# Tuning a minibinder against bacterial phosphoheptose isomerase

The target is bacterial phosphoheptose isomerase.

Target sequence: MQEHIRQLFSENIQTMIATGESLAGPLENAACVIVNNLISGGKVICCGDGATTALASHFAQLLLDQFETERPTLPAVALLPHNHSLQHCHNEDYLARQIKALGQHNDVLLVVSLTGTEPNLIKAVEAAVTNDMKVIALTVDNSGELSGLLNQQDVELKVPAHRPARIFECYTFLIHSLCELIDLTLFPQQGEI

Starting minibinder: MEISPRRAREWAHFWVRKLARLEGYPPEEERRLLREVARADERTARALYARYKEAGLLALRRR

Modelled complex:
Amino acid sequence: MQEHIRQLFSENIQTMIATGESLAGPLENAACVIVNNLISGGKVICCGDGATTALASHFAQLLLDQFETERPTLPAVALLPHNHSLQHCHNEDYLARQIKALGQHNDVLLVVSLTGTEPNLIKAVEAAVTNDMKVIALTVDNSGELSGLLNQQDVELKVPAHRPARIFECYTFLIHSLCELIDLTLFPQQGEI
Amino acid sequence: MEISPRRAREWAHFWVRKLARLEGYPPEEERRLLREVARADERTARALYARYKEAGLLALRRR
Repeated sequence: MQEHIRQLFSENIQTMIATGESLAGPLENAACVIVNNLISGGKVICCGDGATTALASHFAQLLLDQFETERPTLPAVALLPHNHSLQHCHNEDYLARQIKALGQHNDVLLVVSLTGTEPNLIKAVEAAVTNDMKVIALTVDNSGELSGLLNQQDVELKVPAHRPARIFECYTFLIHSLCELIDLTLFPQQGEI
Repeated sequence: MEISPRRAREWAHFWVRKLARLEGYPPEEERRLLREVARADERTARALYARYKEAGLLALRRR
């Protein structure tokens, strides 16, 4: 048992090292996109599917409240999960319908995908692109369908992992990193570098 | 990228409150500054944001 536990930690550490090496630049770009959107008066719209719905809600909550340092509330909304509240749309249009109603060109969509093929996430990204919103996508390898929707102004944070548990752990770290980078940029505190 | 007037008012409000705590402003002075921020037109709102952010950052660096 302890050997398997050590393997779990090793897998996480290995995945995190690879993520840091490939995503430092894209993570900086994602933070800048969000900062510029907030400066211009836009909001962050967050969505996921299945388990990643919780991550999208977590990010929106950290913007609305605060992360770890004092700052004003920042405009964010997590899209409603699929729960029969939108009785007059198909399952795959569920998130897109909300983006059509709420999204504006200054807004940023943060989308969290485990496969890059979730029909409702694909439709959400398409709706955001139609609204001229910028998209920040947390994705994995083989996310070609979702990745193919992104343009030069968008940011893809493609985690180099295939196990959902390791991906989810990296996504949590990326979300916390975004919060910290936004705060450092907009609301610097003493001792920051 | 030019800050929107709404964002400027919201973030100037934050910096006034933070500066008041850092510098020990009397509550009446803080309230007066917050009212000035809330009622500022677009150009004034942007200027107040820049002023109070700069003052706040300077006060933080002295800590």

All structures and binding changes here come from computational prediction, and none is measured.

## 1. F14W, K53R and L60M

With F14W, K53R and L60M, predicted affinity rises over the starting design. In the binder's first helix, W14 rests against the same target residues as F14 did: E70, R71, P72 and F187. In the third helix, R53 brushes target T185, L186 and P188, where lysine reached only L186, and M60 trades leucine's packing on target Q189 for light contact with P188 through Q190.

Binder W11 loses its contact with target P72, and binder K18 its hydrogen bond to target Q189. The larger ring of W14 may compensate by covering its patch more fully, but the credit can't be divided among the replacements. All three carry forward, making this variant the parent.

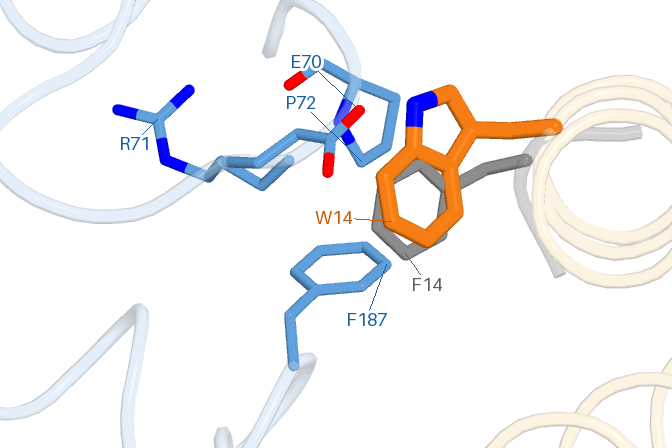
F14W beside target E70, R71, P72 and F187, with the old side chain gray, the new one orange and target residues blue. The close-ups each come from a single predicted structure, whose polar contacts are dashed; some don't hold up in repeat predictions, and the text doesn't count them.

## 2. M1R, R21M and L57Y

Combining M1R, R21M and L57Y is predicted to weaken binding greatly. In the parent, binder M1 lies against target S40, binder R21 forms a salt bridge with target E70, and binder L57 sits on target P188. Methionine cannot keep that salt bridge, and tyrosine may be too bulky beside the proline. The variant has no reliable placement on the target, so these explanations are guesses. The parent stays.

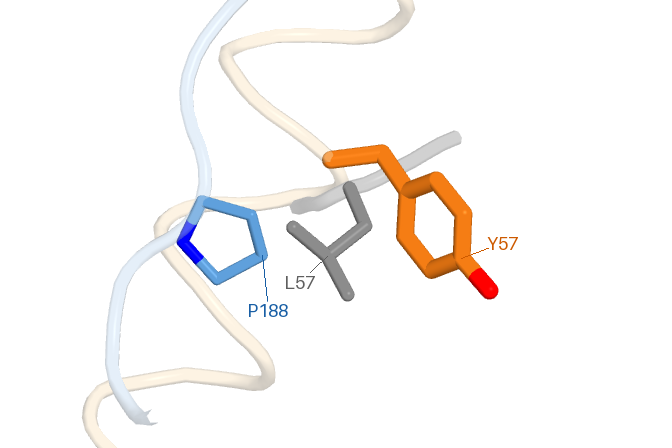
L57Y near target P188, with the variant superimposed on the parent's pose.

## 3. S4I, R7L and K18H

Computed binding goes down sharply with S4I, R7L and K18H. The parent's R7, in the first helix, hydrogen-bonds to the backbone of target L38, G41 and G42. A leucine side chain has no donors, and L7 instead leans on target T73 as the binder shifts.

Binder H18 gives up lysine's salt bridge with target E70 for a hydrogen bond to the target P188 backbone, while binder I4 keeps its backbone bond to target I39 and adds one to G41. Binder W11, W14 and W15 each lose some packing. The new contacts apparently cannot repay these losses.

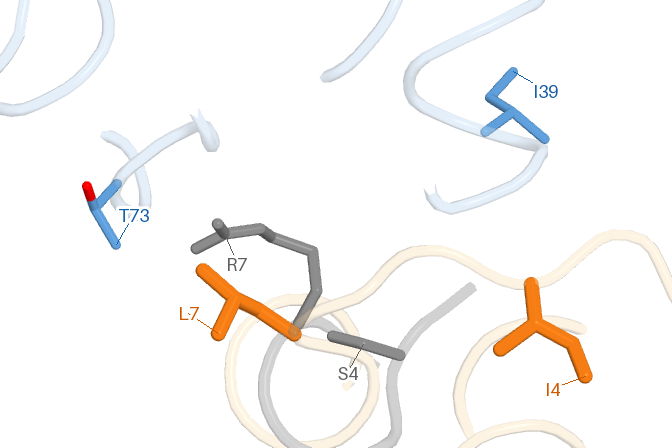
R7L and S4I with target I39 and T73, with the parent superimposed on the variant's pose.

## 4. S4V, L57H and R63I

The variant carrying S4V, L57H and R63I is a much poorer predicted binder. In the binder's opening loop, V4 keeps serine's backbone bond to target I39 and its contact with S40. Binder H57 still meets target P188, and binder I63 picks up target I193. Binder W14 does lose target F187, but with other contacts gained, the interface doesn't readily explain so large a drop.

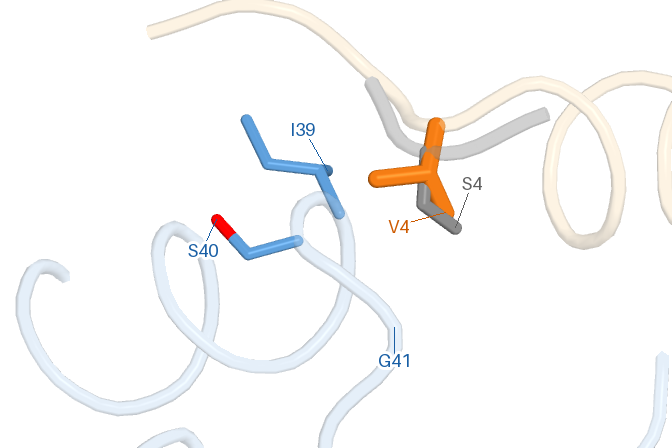
S4V next to target I39, S40 and G41.

## 5. S4F, K18L and L57N

Together, S4F, K18L and L57N are predicted to be strongly deleterious. No dependable complex emerges, so the parent's contacts are the only guide. Binder L18 lacks the charge that paired with target E70, binder N57 offers target P188 a polar group in place of a hydrocarbon, and binder F4 may crowd the loop's approach to target I39 and S40.

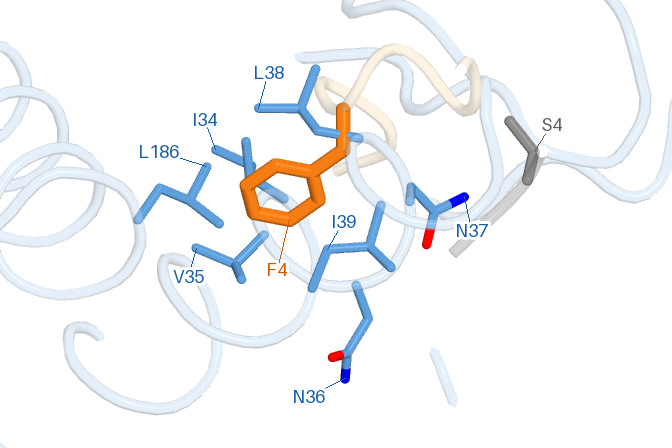
S4F near target I34 through I39 and L186, with the variant placed in the parent's pose.

## 6. E2G and S4T

Predicted affinity falls with E2G and S4T. Binder G2 only grazes target I39 and S40, as glutamate did, and binder T4 retains serine's contacts with the same pair. The contacts leave the decline unexplained. Glycine may loosen the loop, or threonine's branched side chain may suit its shape less well.

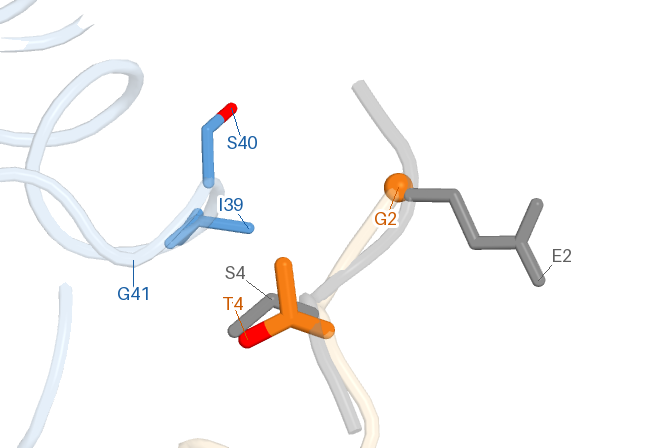
S4T and E2G alongside target I39, S40 and G41.

## 7. S4E and R7K

The pair S4E and R7K is predicted to weaken binding severely. The binder docks differently: its E4 has no consistent partner, and its K7 forms a salt bridge with target E70 in place of arginine's bonds to target L38, G41 and G42. Positive charge alone may be insufficient at position 7, since arginine's flat guanidinium group can span several backbone carbonyls more readily than lysine's amine. S4E could also contribute.

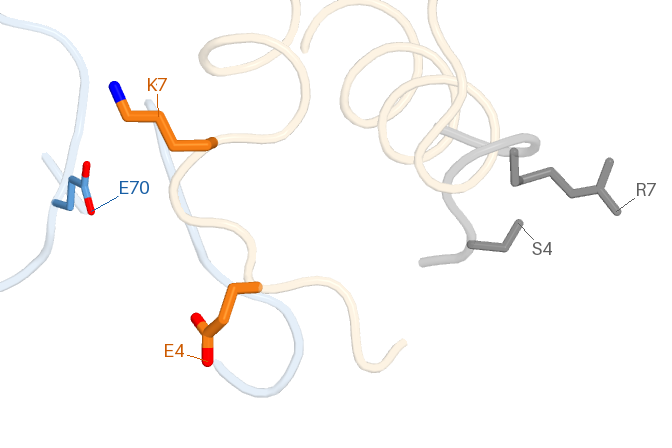
R7K and S4E with target E70, with the parent overlaid on the variant's pose.

## 8. W15Q and M60S

Computed binding goes down with W15Q and M60S. In the first helix, binder W15 lay against target F187, whereas Q15 makes no lasting contact. Binder S60 keeps only a faint touch on target Q190. Binder W14 also loses target F187, and binder K18 loses its salt bridge, so the W15 ring may help position its neighbors as well as cover hydrophobic surface.

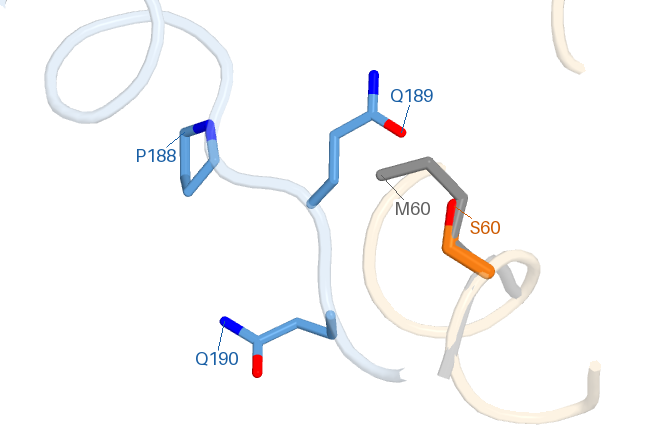
M60S beside target P188, Q189 and Q190.

## 9. I3T, W11E and K18M

I3T, W11E and K18M make a far poorer predicted binder, with no trustworthy docking arrangement. The parent's W11 nestles among target L38, I39, L74, L186 and F187, and burying glutamate in that hydrophobic patch would probably be costly. The variant also makes binder position 3 more polar beside target I39 and removes the charge of binder K18, so W11E can't take all the blame.

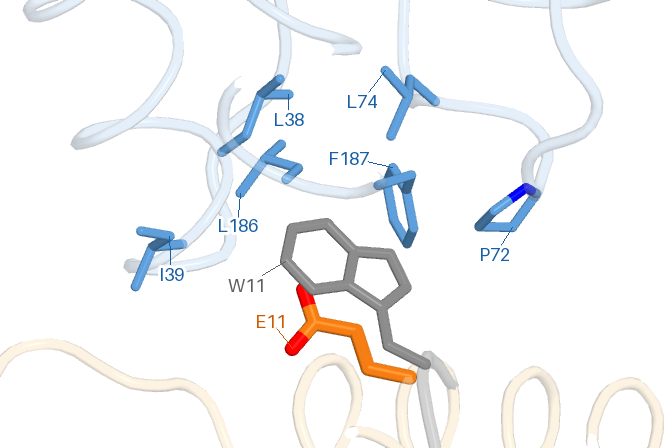
W11E among target L38, I39, P72, L74, L186 and F187, with the variant overlaid on the parent's pose.

## 10. R7T and L57S

With R7T and L57S, predicted affinity falls steeply. Binder T7 merely skims target L38, I39 and G41, without arginine's hydrogen bonds, and binder S57 hardly reaches target P188, which leucine covered. Binder W14 loses target F187 too. Both new side chains seem too short for the jobs they inherit.

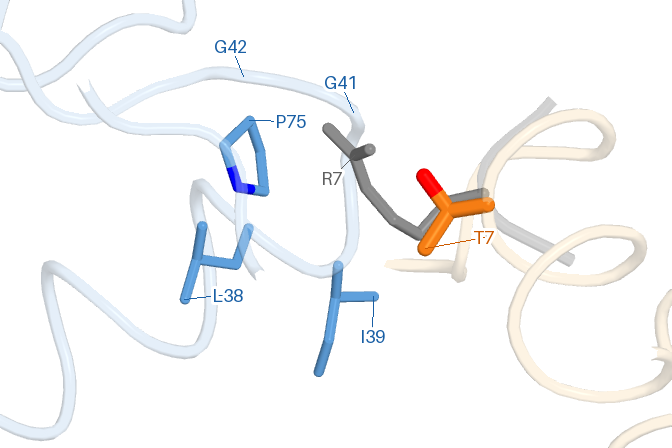
R7T with target L38, I39, G41, G42 and P75.

## 11. I3L, K18Y and R63M

The replacements I3L, K18Y and R63M are predicted to be highly deleterious. Binder L3 still rests on target I39, and binder M63, like arginine, only brushes target Q190. The clearest change is at binder position 18, where tyrosine loses the salt bridge with target E70 and just grazes Q189. That lost charge pair is the likeliest cause, though it isn't tested alone.

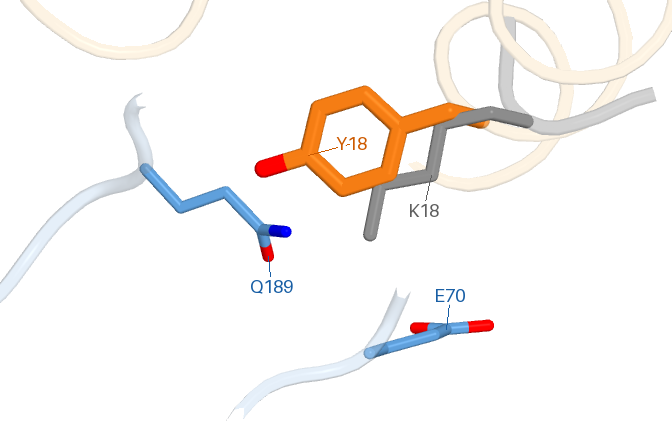
K18Y near target E70 and Q189.

## 12. S4K, R21V and R63K

Computed binding goes far down with S4K, R21V and R63K, and the binder's placement becomes uncertain. The parent's R63 had little contact to lose. More plausible causes are the removal of binder R21's salt bridge with target E70 and a long lysine replacing the compact serine beside target I39 and S40.

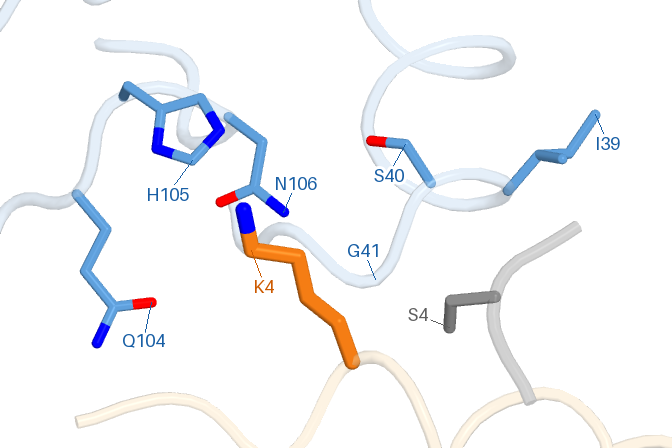
S4K near target I39, S40, G41, Q104, H105 and N106, with the variant set onto the parent's pose.

## 13. E2V, S4R and W11Y

Introducing E2V, S4R and W11Y is predicted to weaken binding markedly. No convincing bound arrangement is found. Tyrosine keeps binder position 11 aromatic, but it is smaller than tryptophan and brings a hydroxyl to the hydrophobic patch around target L38, L74 and L186. A poor fit there is plausible, although the two loop replacements could matter as much.

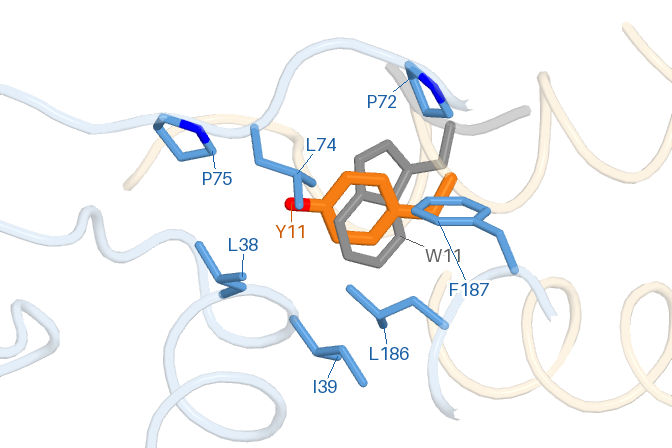
W11Y with target L38, I39, P72, L74, P75, L186 and F187.

## 14. S4D and M60Q

Introducing S4D and M60Q is predicted to strengthen binding. Binder D4 keeps the backbone bond to target I39 and now lies against G41 as well as S40. Binder Q60 replaces methionine's glancing contacts with a hydrogen bond to the target P188 backbone, and binder K18 regains its bond to target Q189.

Glutamine's amide is a natural partner for an exposed carbonyl. Aspartate, like serine, is short, polar and unbranched at the beta carbon, which may suit the turn into the first helix. Either replacement could be responsible, and both join the parent.

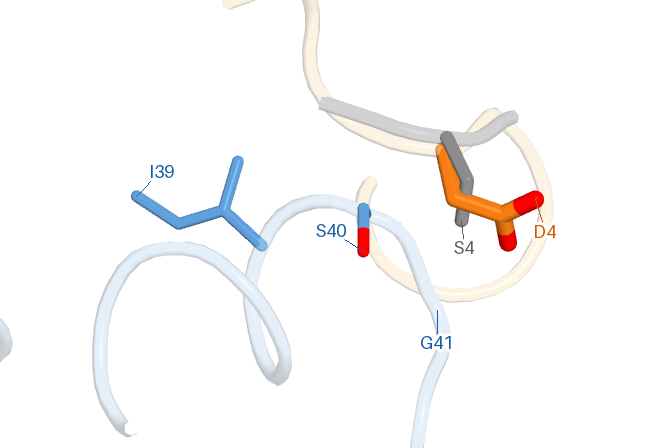
S4D beside target I39, S40 and G41.

## 15. M1V, Y25L and G56A

Computed binding goes up with M1V, Y25L and G56A. Binder V1 touches target N36, I39 and S40 just as methionine did, and binder positions 25 and 56 have no consistent target contact before or after, so the contacts don't account for the gain. Alanine favors helices more than glycine does and may steady the third helix. All three replacements are kept.

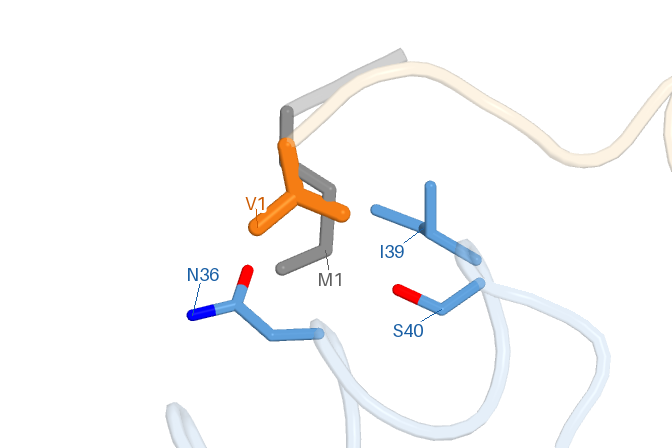
M1V against target N36, I39 and S40.

## 16. I3L, W14I and Q60I

Predicted affinity falls a long way with I3L, W14I and Q60I, and the variant cannot be placed with confidence. Binder I14 probably covers less of target E70, R71, P72 and F187 than either aromatic ring did. The side chain of binder I60 cannot hydrogen-bond to target P188, and binder L3 may fit target I39 differently. None is kept.

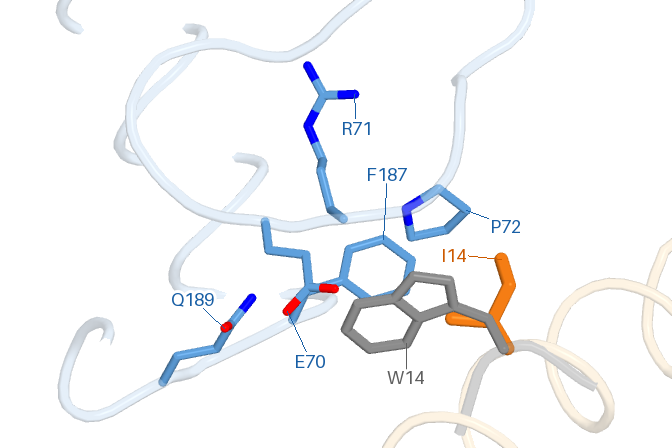
W14I near target E70, R71, P72, F187 and Q189, with the variant superimposed on the parent's pose.

## The resulting design and what the target wants

The best design is variant 15, a far better predicted binder than the start, with a confidently modelled interface. It carries M1V, S4D, F14W, Y25L, K53R, G56A and L60Q.

Final sequence: VEIDPRRAREWAHWWVRKLARLEGLPPEEERRLLREVARADERTARALYARYREAALLAQRRR

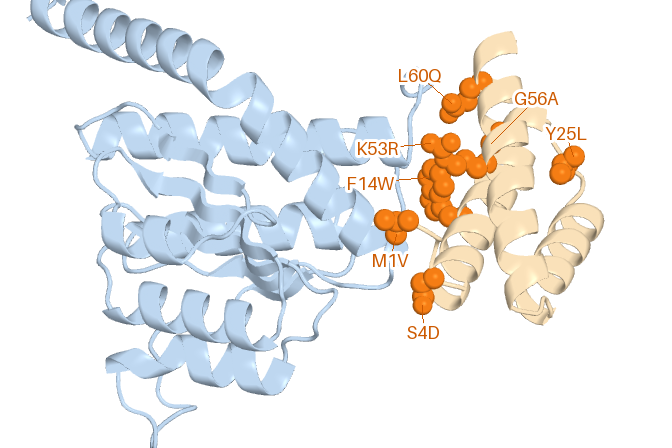
The whole final complex, with the target pale blue, the binder pale orange and side chains that differ from the start as orange spheres.

Every variant changes several residues, so preferences at single positions are inferences. The predictions favor an aromatic face on the binder's first helix: W11 in the hydrophobic patch of target L38, I39, L74, L186 and F187, W14 across target E70 through P72 and F187, and W15 on target F187. They also favor arginine at binder position 7 to bond with the backbone of target L38, G41 and G42, and positive side chains at binder positions 18 and 21 to pair with target E70.

At one edge, the favored binder loop has hydrophobic V1 and I3 on target I39, with a short, polar aspartate or serine at position 4. At the other, binder L57 covers target P188, while binder R53 hydrogen-bonds to the backbone of target T185 and L186, and binder Q60 to that of target P188.

The predictions argue against shrinking the binder's interface tryptophans, replacing R7 or L57, removing the charge at 18 or 21, and putting a long, bulky or beta-branched side chain at position 4.